A histidine near the start of a helix stood out in the binding site of this target, a bacterial DUF5615 domain-containing protein. Beside it lay a largely nonpolar patch of alanine, leucine, threonine and valine, with two arginines at the margins. All structures and outcomes described here were computed, so statements about binding rest on prediction and not on experiment.

Target sequence: MKLFAELYLDEDVSALVATLLRVRGYNVTTAHDEGMLSRGDSDQLARAIALGRCIFTHNRVHFEELHRGCIERGQKHFGIIIGSRRASHELARRIATLLNALAADEIENQLLYV

Starting binder, a 71-residue minibinder: GPKTAAEVIALAERLKAVVLDPQMAESLQDLIMALEAAPDDPEVVREADGDFAILYEDYLEDMRNGGPRSQ

Predicted complex (target, then binder):
């Protein structure tokens, strides 16, 4: 658990990606599971922070700007992973590769791309 | 109509039996396990059916190019 980042998947990330990551043994929750549908990107990041989870999102520009705001304010987060839309098996594999390469404490406060 | 989880699993198992690329076989196995974990979630089943179609198209491309990639 401590070695791997725990994930929070943003609202528009596919349910299949969540399921694929769970079967690989990752601890995954989603905006849907957390009752966060139709909430803005800053609310999604704030919820992920409150849960101690790394957020995965397709929303590159918004989360780049939110990360900048965290740096400017000295606000810590548990990681932001940005990925383009891809076939779900490919996206899940790329996320898993990154989570296997970097421990949770290496992902903290990072903006990463898959 | 839309496929059931069991139908997509059967297709993925049959394709897995002939695929020589280990990464593609792993993706098919993960797809099977995802469908087994969430067989009644219609979004998971629909997306898995689409994901299988992509994997099958990749398989066909490999076979047209003379079999498994050797790069």
């Amino acid at each position: 658990m401590k070695l791997f980042a725990e994930l929070y998947l943003d609202e528009d990330v596919s349910a299949l990606v969540a399921t694929l990551l769970r079967v690989r043994g990752y601890n995954v929750t989603t905006a849907h599971d957390e009752g966060m549908l139709s909430r803005g990107d800053s609310d999604q990041l704030a919820r992920a922070i409150a849960l101690g989870r790394c957020i995965f999102t397709h929303n590159r520009v918004h989360f780049e700007e939110l990360h900048r705001g965290c740096i400017e304010r000295g606000q810590k987060h548990f990681g932001i992973i940005i990925g383009s839309r891809r076939a779900s098996h490919e996206l899940a594999r790329r996320i898993a590769t990154l989570l296997n390469a970097l421990a949770a404490d290496e992902i903290e406060n990072q903006l990463l791309y898959v | 109509g839309p496929k059931t989880a069991a139908e997509v699993i059967a297709l993925a198992e049959r394709l897995k039996a002939v695929v020589l690329d280990p990464q593609m076989a792993e993706s098919l196995q993960d797809l099977i396990m995802a469908l087994e974990a969430a067989p009644d979630d219609p979004e998971v089943v629909r997306e898995a059916d689409g994901d299988f179609a992509i994997l099958y198209e990749d398989y066909l491309e490999d076979m047209r190019n003379g079999g498994p990639r050797s790069q």

The binder met the site with its second and third helices. Each design was compared with the parent sequence, meaning the best one found up to that point.

The first design carried A34S in helix 2, where the binder's alanine packed against target T19 and L20. It was disfavored by the calculation, and no reliable bound arrangement emerged. Serine is barely larger than alanine, so the likely cost was placing a hydroxyl group against a mostly nonpolar surface.

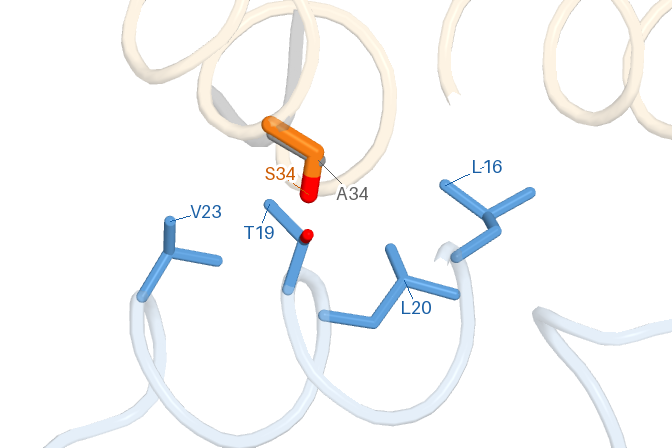
A34S near target L16, T19, L20 and V23, with the old side chain in gray, the new one in orange and target residues in blue. Here and below, any dashes link polar atoms that lie close in one sampled model; only those that persist from model to model count as bonds in the text.

A34L replaced the same alanine with a larger hydrophobic residue. This design came out far behind in the prediction and could not be placed on the target with confidence. Leucine suited the chemistry of T19 and L20, but there was probably too little room for it.

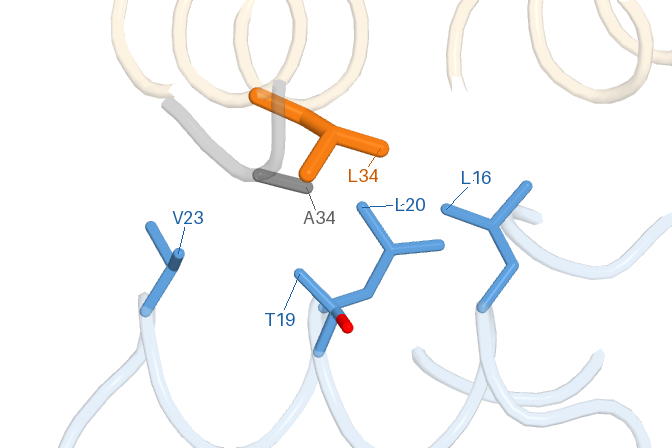
A34L beside target L16, T19, L20 and V23.

R14E reversed a charge in binder helix 1, at a position with no lasting target contact. The calculation strongly favored it, and it became the parent sequence. The glutamate made no steady contact either, so the contacts did not explain the gain. A more negative binder may have suited the site's arginines, or the binder's own fold may have benefited.

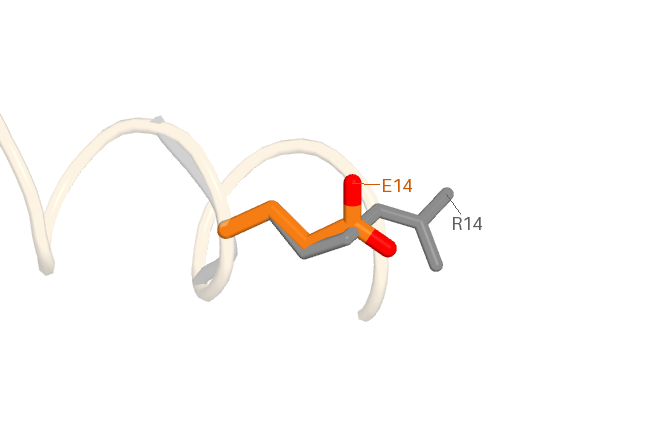
R14E, with no target residue near enough to be drawn.

On this new parent, A34E put a glutamate where alanine met target T19 and L20. By the model, the design was much less likely to bind, and its position on the target was uncertain. Glutamate plausibly combined two penalties, added bulk and a charge shielded from water.

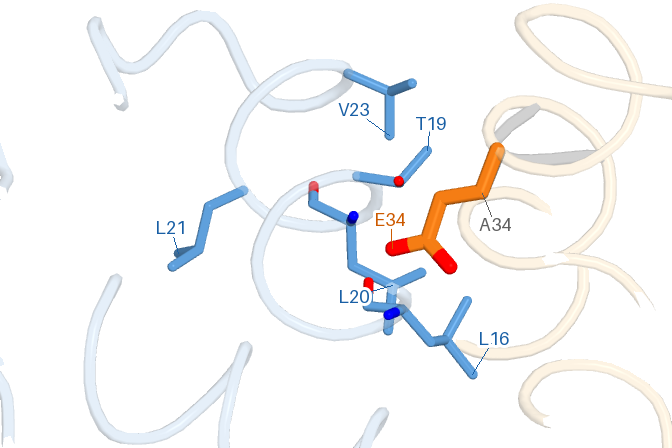
A34E laid onto the parent's pose, near target L16, T19, L20 and V23.

The next design paired S27E with E47Y. Binder S27, in helix 2, lay against target H89 and hydrogen-bonded to R93. Binder E47, in helix 3, touched target S14 and L16 and hydrogen-bonded to S14 and the L16 backbone. The prediction was about level with the parent, which was retained. E27 formed a salt bridge with R93, while Y47 kept the packing but lost the hydrogen bonds. A gain may have offset a loss, although the pair could not be separated.

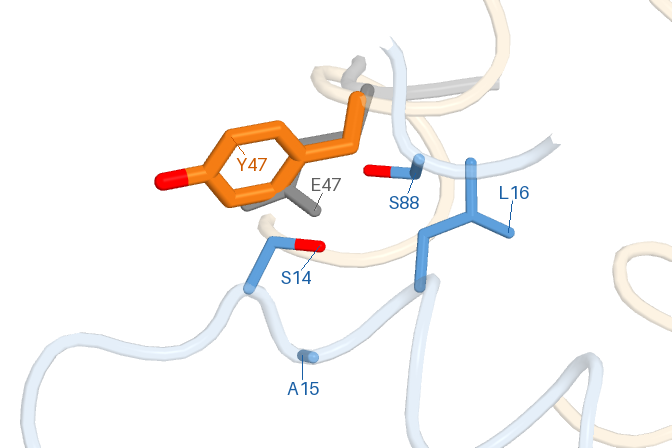
E47Y beside target S14, A15, L16 and S88.

V44I and D51Y were then combined in helix 3. Binder V44 rested on target A15, while D51 touched L16, S88 and H89 and hydrogen-bonded to the backbone of S88 and H89 and to the histidine side chain. The modelled interface deteriorated sharply, leaving no dependable pose. Loss of the aspartate was the likelier cause, since a carboxylate suits the exposed backbone NH groups at the start of a helix and a tyrosine ring could hardly replace it. A contribution from I44 could not be excluded.

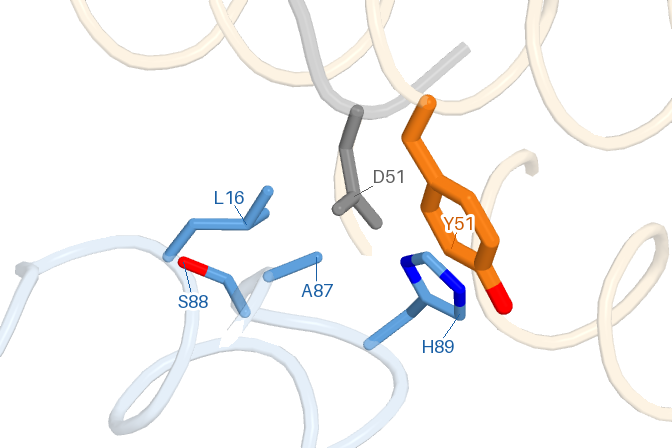
D51Y beside target L16, A87, S88 and H89.

Another design joined G1P, at the binder's amino terminus and without steady target contact, to S27D, at the serine that met target H89 and R93. It was predicted to bind more tightly, and both substitutions entered the parent sequence. D27 stayed against H89 and formed a salt bridge with R93, while P1 made no lasting contact. The charge pair was an attractive explanation, but neither substitution was tested alone, and E27 had made the same bridge in a design with no net gain.

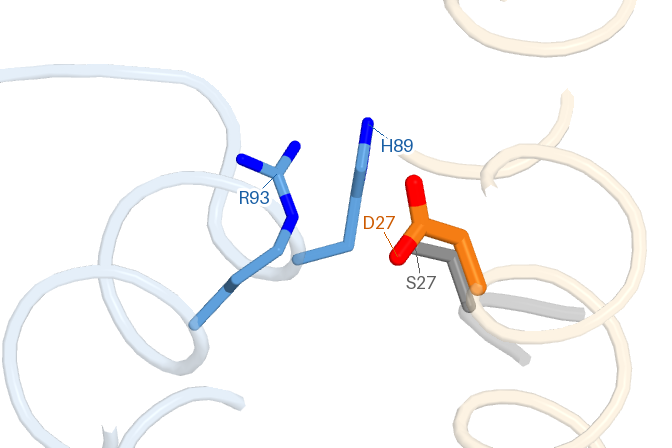
S27D beside target H89 and R93.

A48N altered a helix 3 alanine that sat against target L16. The design came out behind in the prediction. N48 hydrogen-bonded to H89, but the binder shifted, losing the contacts of its L31, M33 and A34 with target L16, V23 and T19, respectively. Binder D27 also moved close to the like charge of target E90. The new hydrogen bond apparently did not repay the disturbed packing.

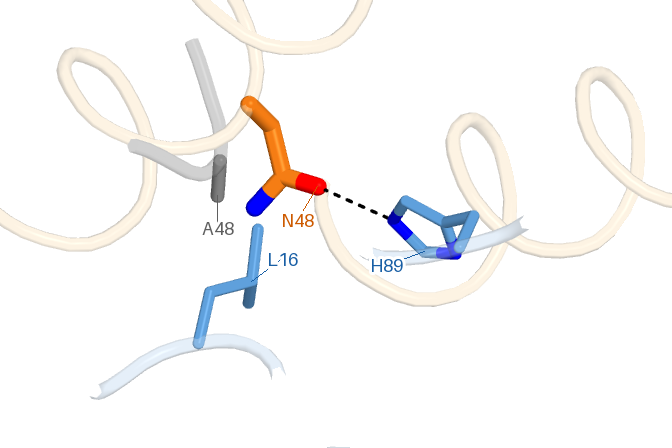
A48N near target L16 and H89.

D30Q and A34D were introduced together in helix 2, where D30 formed a salt bridge with target R24 and A34 contacted T19 and L20. The calculation strongly disfavored the pair and gave no trustworthy complex. Removing a charge opposite the arginine and adding one against the nonpolar patch could each have been costly.

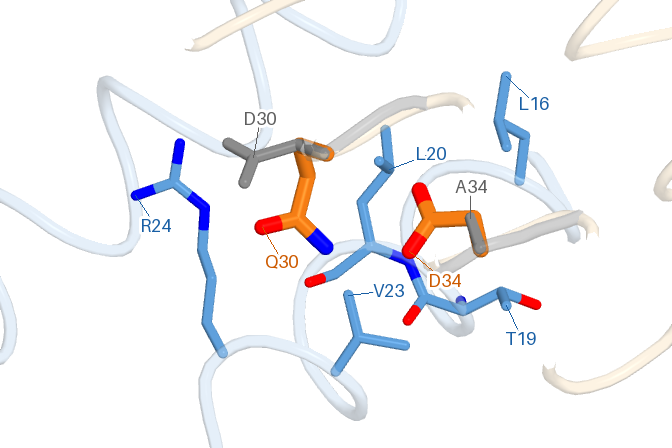
A34D and D30Q laid onto the parent's pose, near target T19, L20, V23 and R24.

A34D was then made alone, again replacing the methyl group that faced target T19 and L20. It too was predicted to bind far more weakly, with no well-defined placement. A34D was thus sufficient for a large loss, and the effect of D30Q remained unknown. Serine, leucine, glutamate and aspartate together suggested that position 34 needed to be both small and nonpolar.

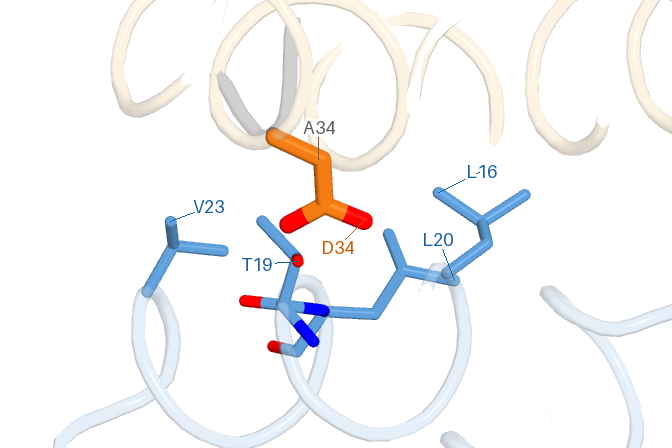
A34D laid onto the parent's pose, near target L16, T19, L20 and V23.

I54L exchanged a helix 3 isoleucine, which touched target A87, for its isomer. The modelled interface was essentially unchanged, and the parent was kept. Leucine made the same contact, suggesting that branching mattered little here.

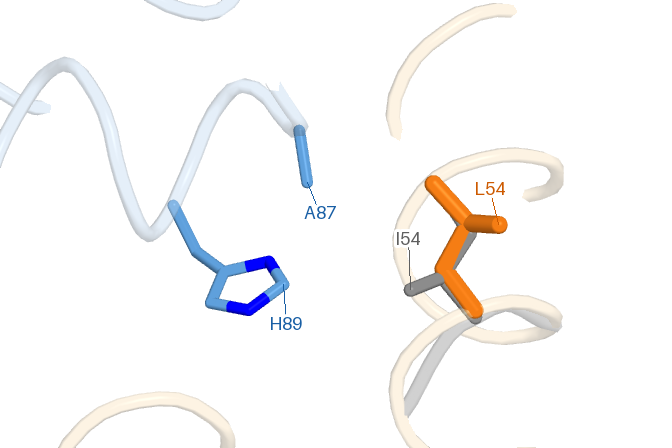
I54L near target A87 and H89.

A48L and D51E enlarged two helix 3 residues, the alanine against target L16 and the aspartate bonded to S88 and H89. By the model, this design was less likely to bind. L48 still touched L16, E51 preserved the hydrogen bonds, and binder D27 gained a salt bridge with target R24. However, binder L31 lost L16, and A34 lost T19 and L20. The added bulk may have lifted helix 2 off the nonpolar patch, echoing A48N, although either substitution could have contributed.

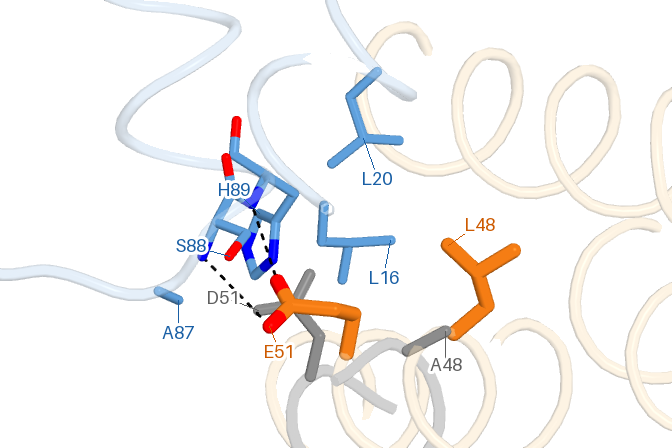
D51E and A48L near target L16, L20, A87, S88 and H89.

M33V and V44Y changed the binder residues that rested on target V23 and A15, respectively. The pair was disfavored by the calculation. V33 still met V23, and Y44 reached across A15, L16 and T19, but binder E47 lost its packing on S14 and its hydrogen bonds to the A15 and L16 backbone. The tyrosine may have crowded that glutamate, while valine is also a poorer helix former than methionine.

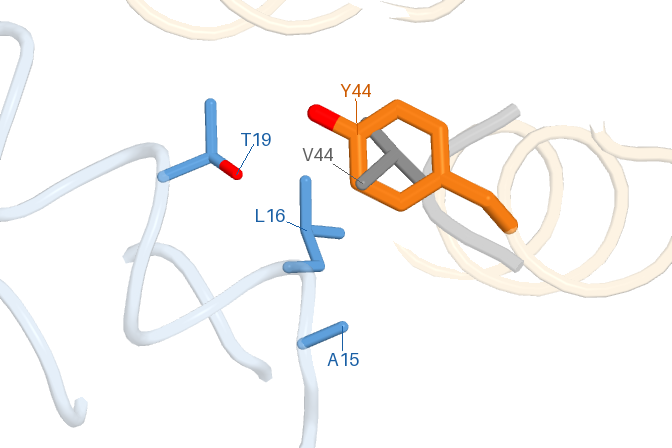
V44Y beside target A15, L16 and T19.

F52R replaced a helix 3 phenylalanine that had no steady target contact. The design came out ahead in the prediction and became the parent sequence. R52 formed no steady contact of its own. Nearby, binder D51 gained a contact with target A87 as I54 lost one, and E47 gave up its hydrogen bond to the A15 backbone. These adjustments did not clearly explain the gain, which may have arisen within the binder.

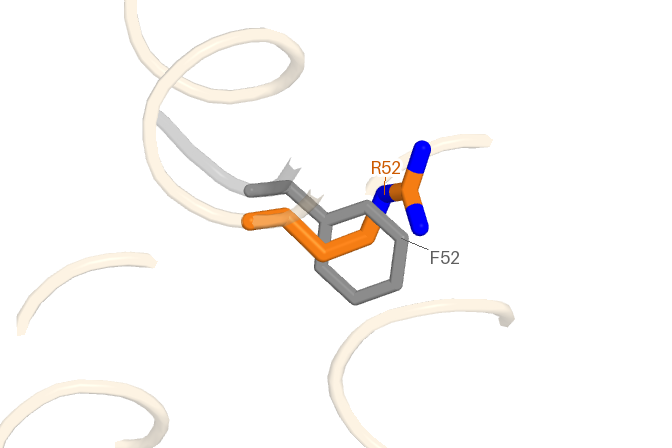
F52R, with no target residue within drawing range.

A12L enlarged a helix 1 alanine that lacked a lasting target contact. Predicted binding stayed about the same, and the substitution was not carried forward. The leucine also stayed clear of the target, consistent with a tolerant position outside the interface.

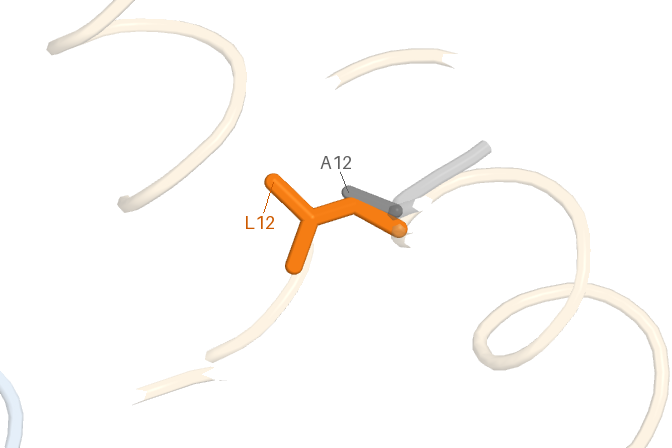
A12L, with no target residue close enough to show.

P22E and E47Q came next. Binder P22, in helix 2, had no steady target contact, while E47 now hydrogen-bonded to target S14 and S88 and touched L16. The calculation had no clear preference, so the parent stood. E22 made no lasting contact, and Q47 packed against S14 and L16 and hydrogen-bonded to the A15 and L16 backbone. Position 47 therefore seemed not to require a charge, though both of its replacements came with another substitution.

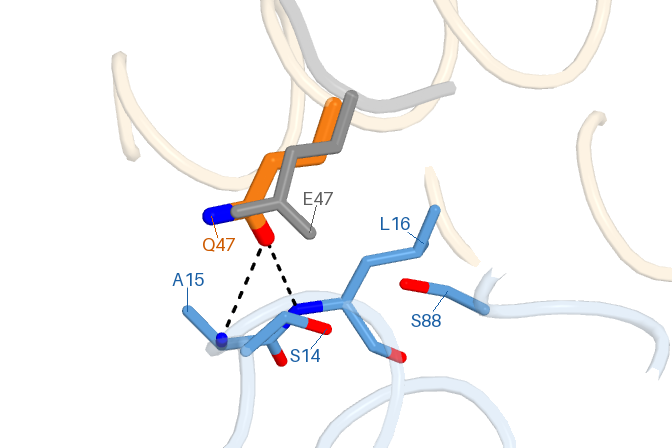
E47Q beside target S14, A15, L16 and S88.

D41E lengthened an aspartate in the binder loop before helix 3, which only grazed target A15. The design was predicted to bind much more weakly, and no convincing pose was found. So slight a contact did not account for this. Aspartate often stabilizes turns and helix starts by bonding to nearby backbone, a role glutamate may have filled poorly.

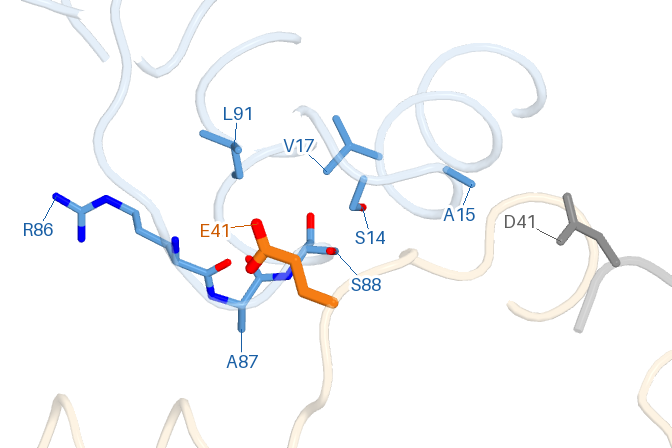
D41E laid onto the parent's pose, near target S14, A15, A87 and S88.

The best design overall carried G1P, R14E, S27D and F52R. It came out far ahead of the starting binder in the prediction, with a confidently modelled interface.

Final sequence: PPKTAAEVIALAEELKAVVLDPQMAEDLQDLIMALEAAPDDPEVVREADGDRAILYEDYLEDMRNGGPRSQ

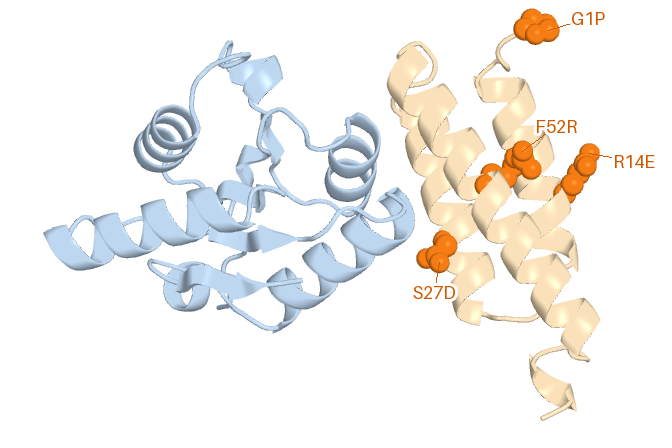
The final complex, with the target in pale blue, the binder in pale orange and the side chains that differ from the start as orange spheres.

For this target, the predictions favored a close nonpolar fit bordered by acidic groups. Binder L31, M33, A34, V44 and A48 covered target A15, L16, T19, L20 and V23. Alanine was preferred to every replacement tried at positions 34 and 48, so bulk and polarity were best avoided there. Designs that gained contacts while loosening this packing fell behind.

Around that patch, the favored arrangement had binder D51 bonded to target H89 and the S88 and H89 backbone, with L55 against the histidine. Binder D27 and D30 paired with target R93 and R24, although their individual contributions were not isolated. Positions 47 and 54 appeared more permissive, whereas designs with tyrosine at 44 or 51 were disfavored. Beyond the main contacts, the predictions favored glutamate at 14, arginine at 52 and keeping aspartate at 41, preferences that the interface alone did not reveal.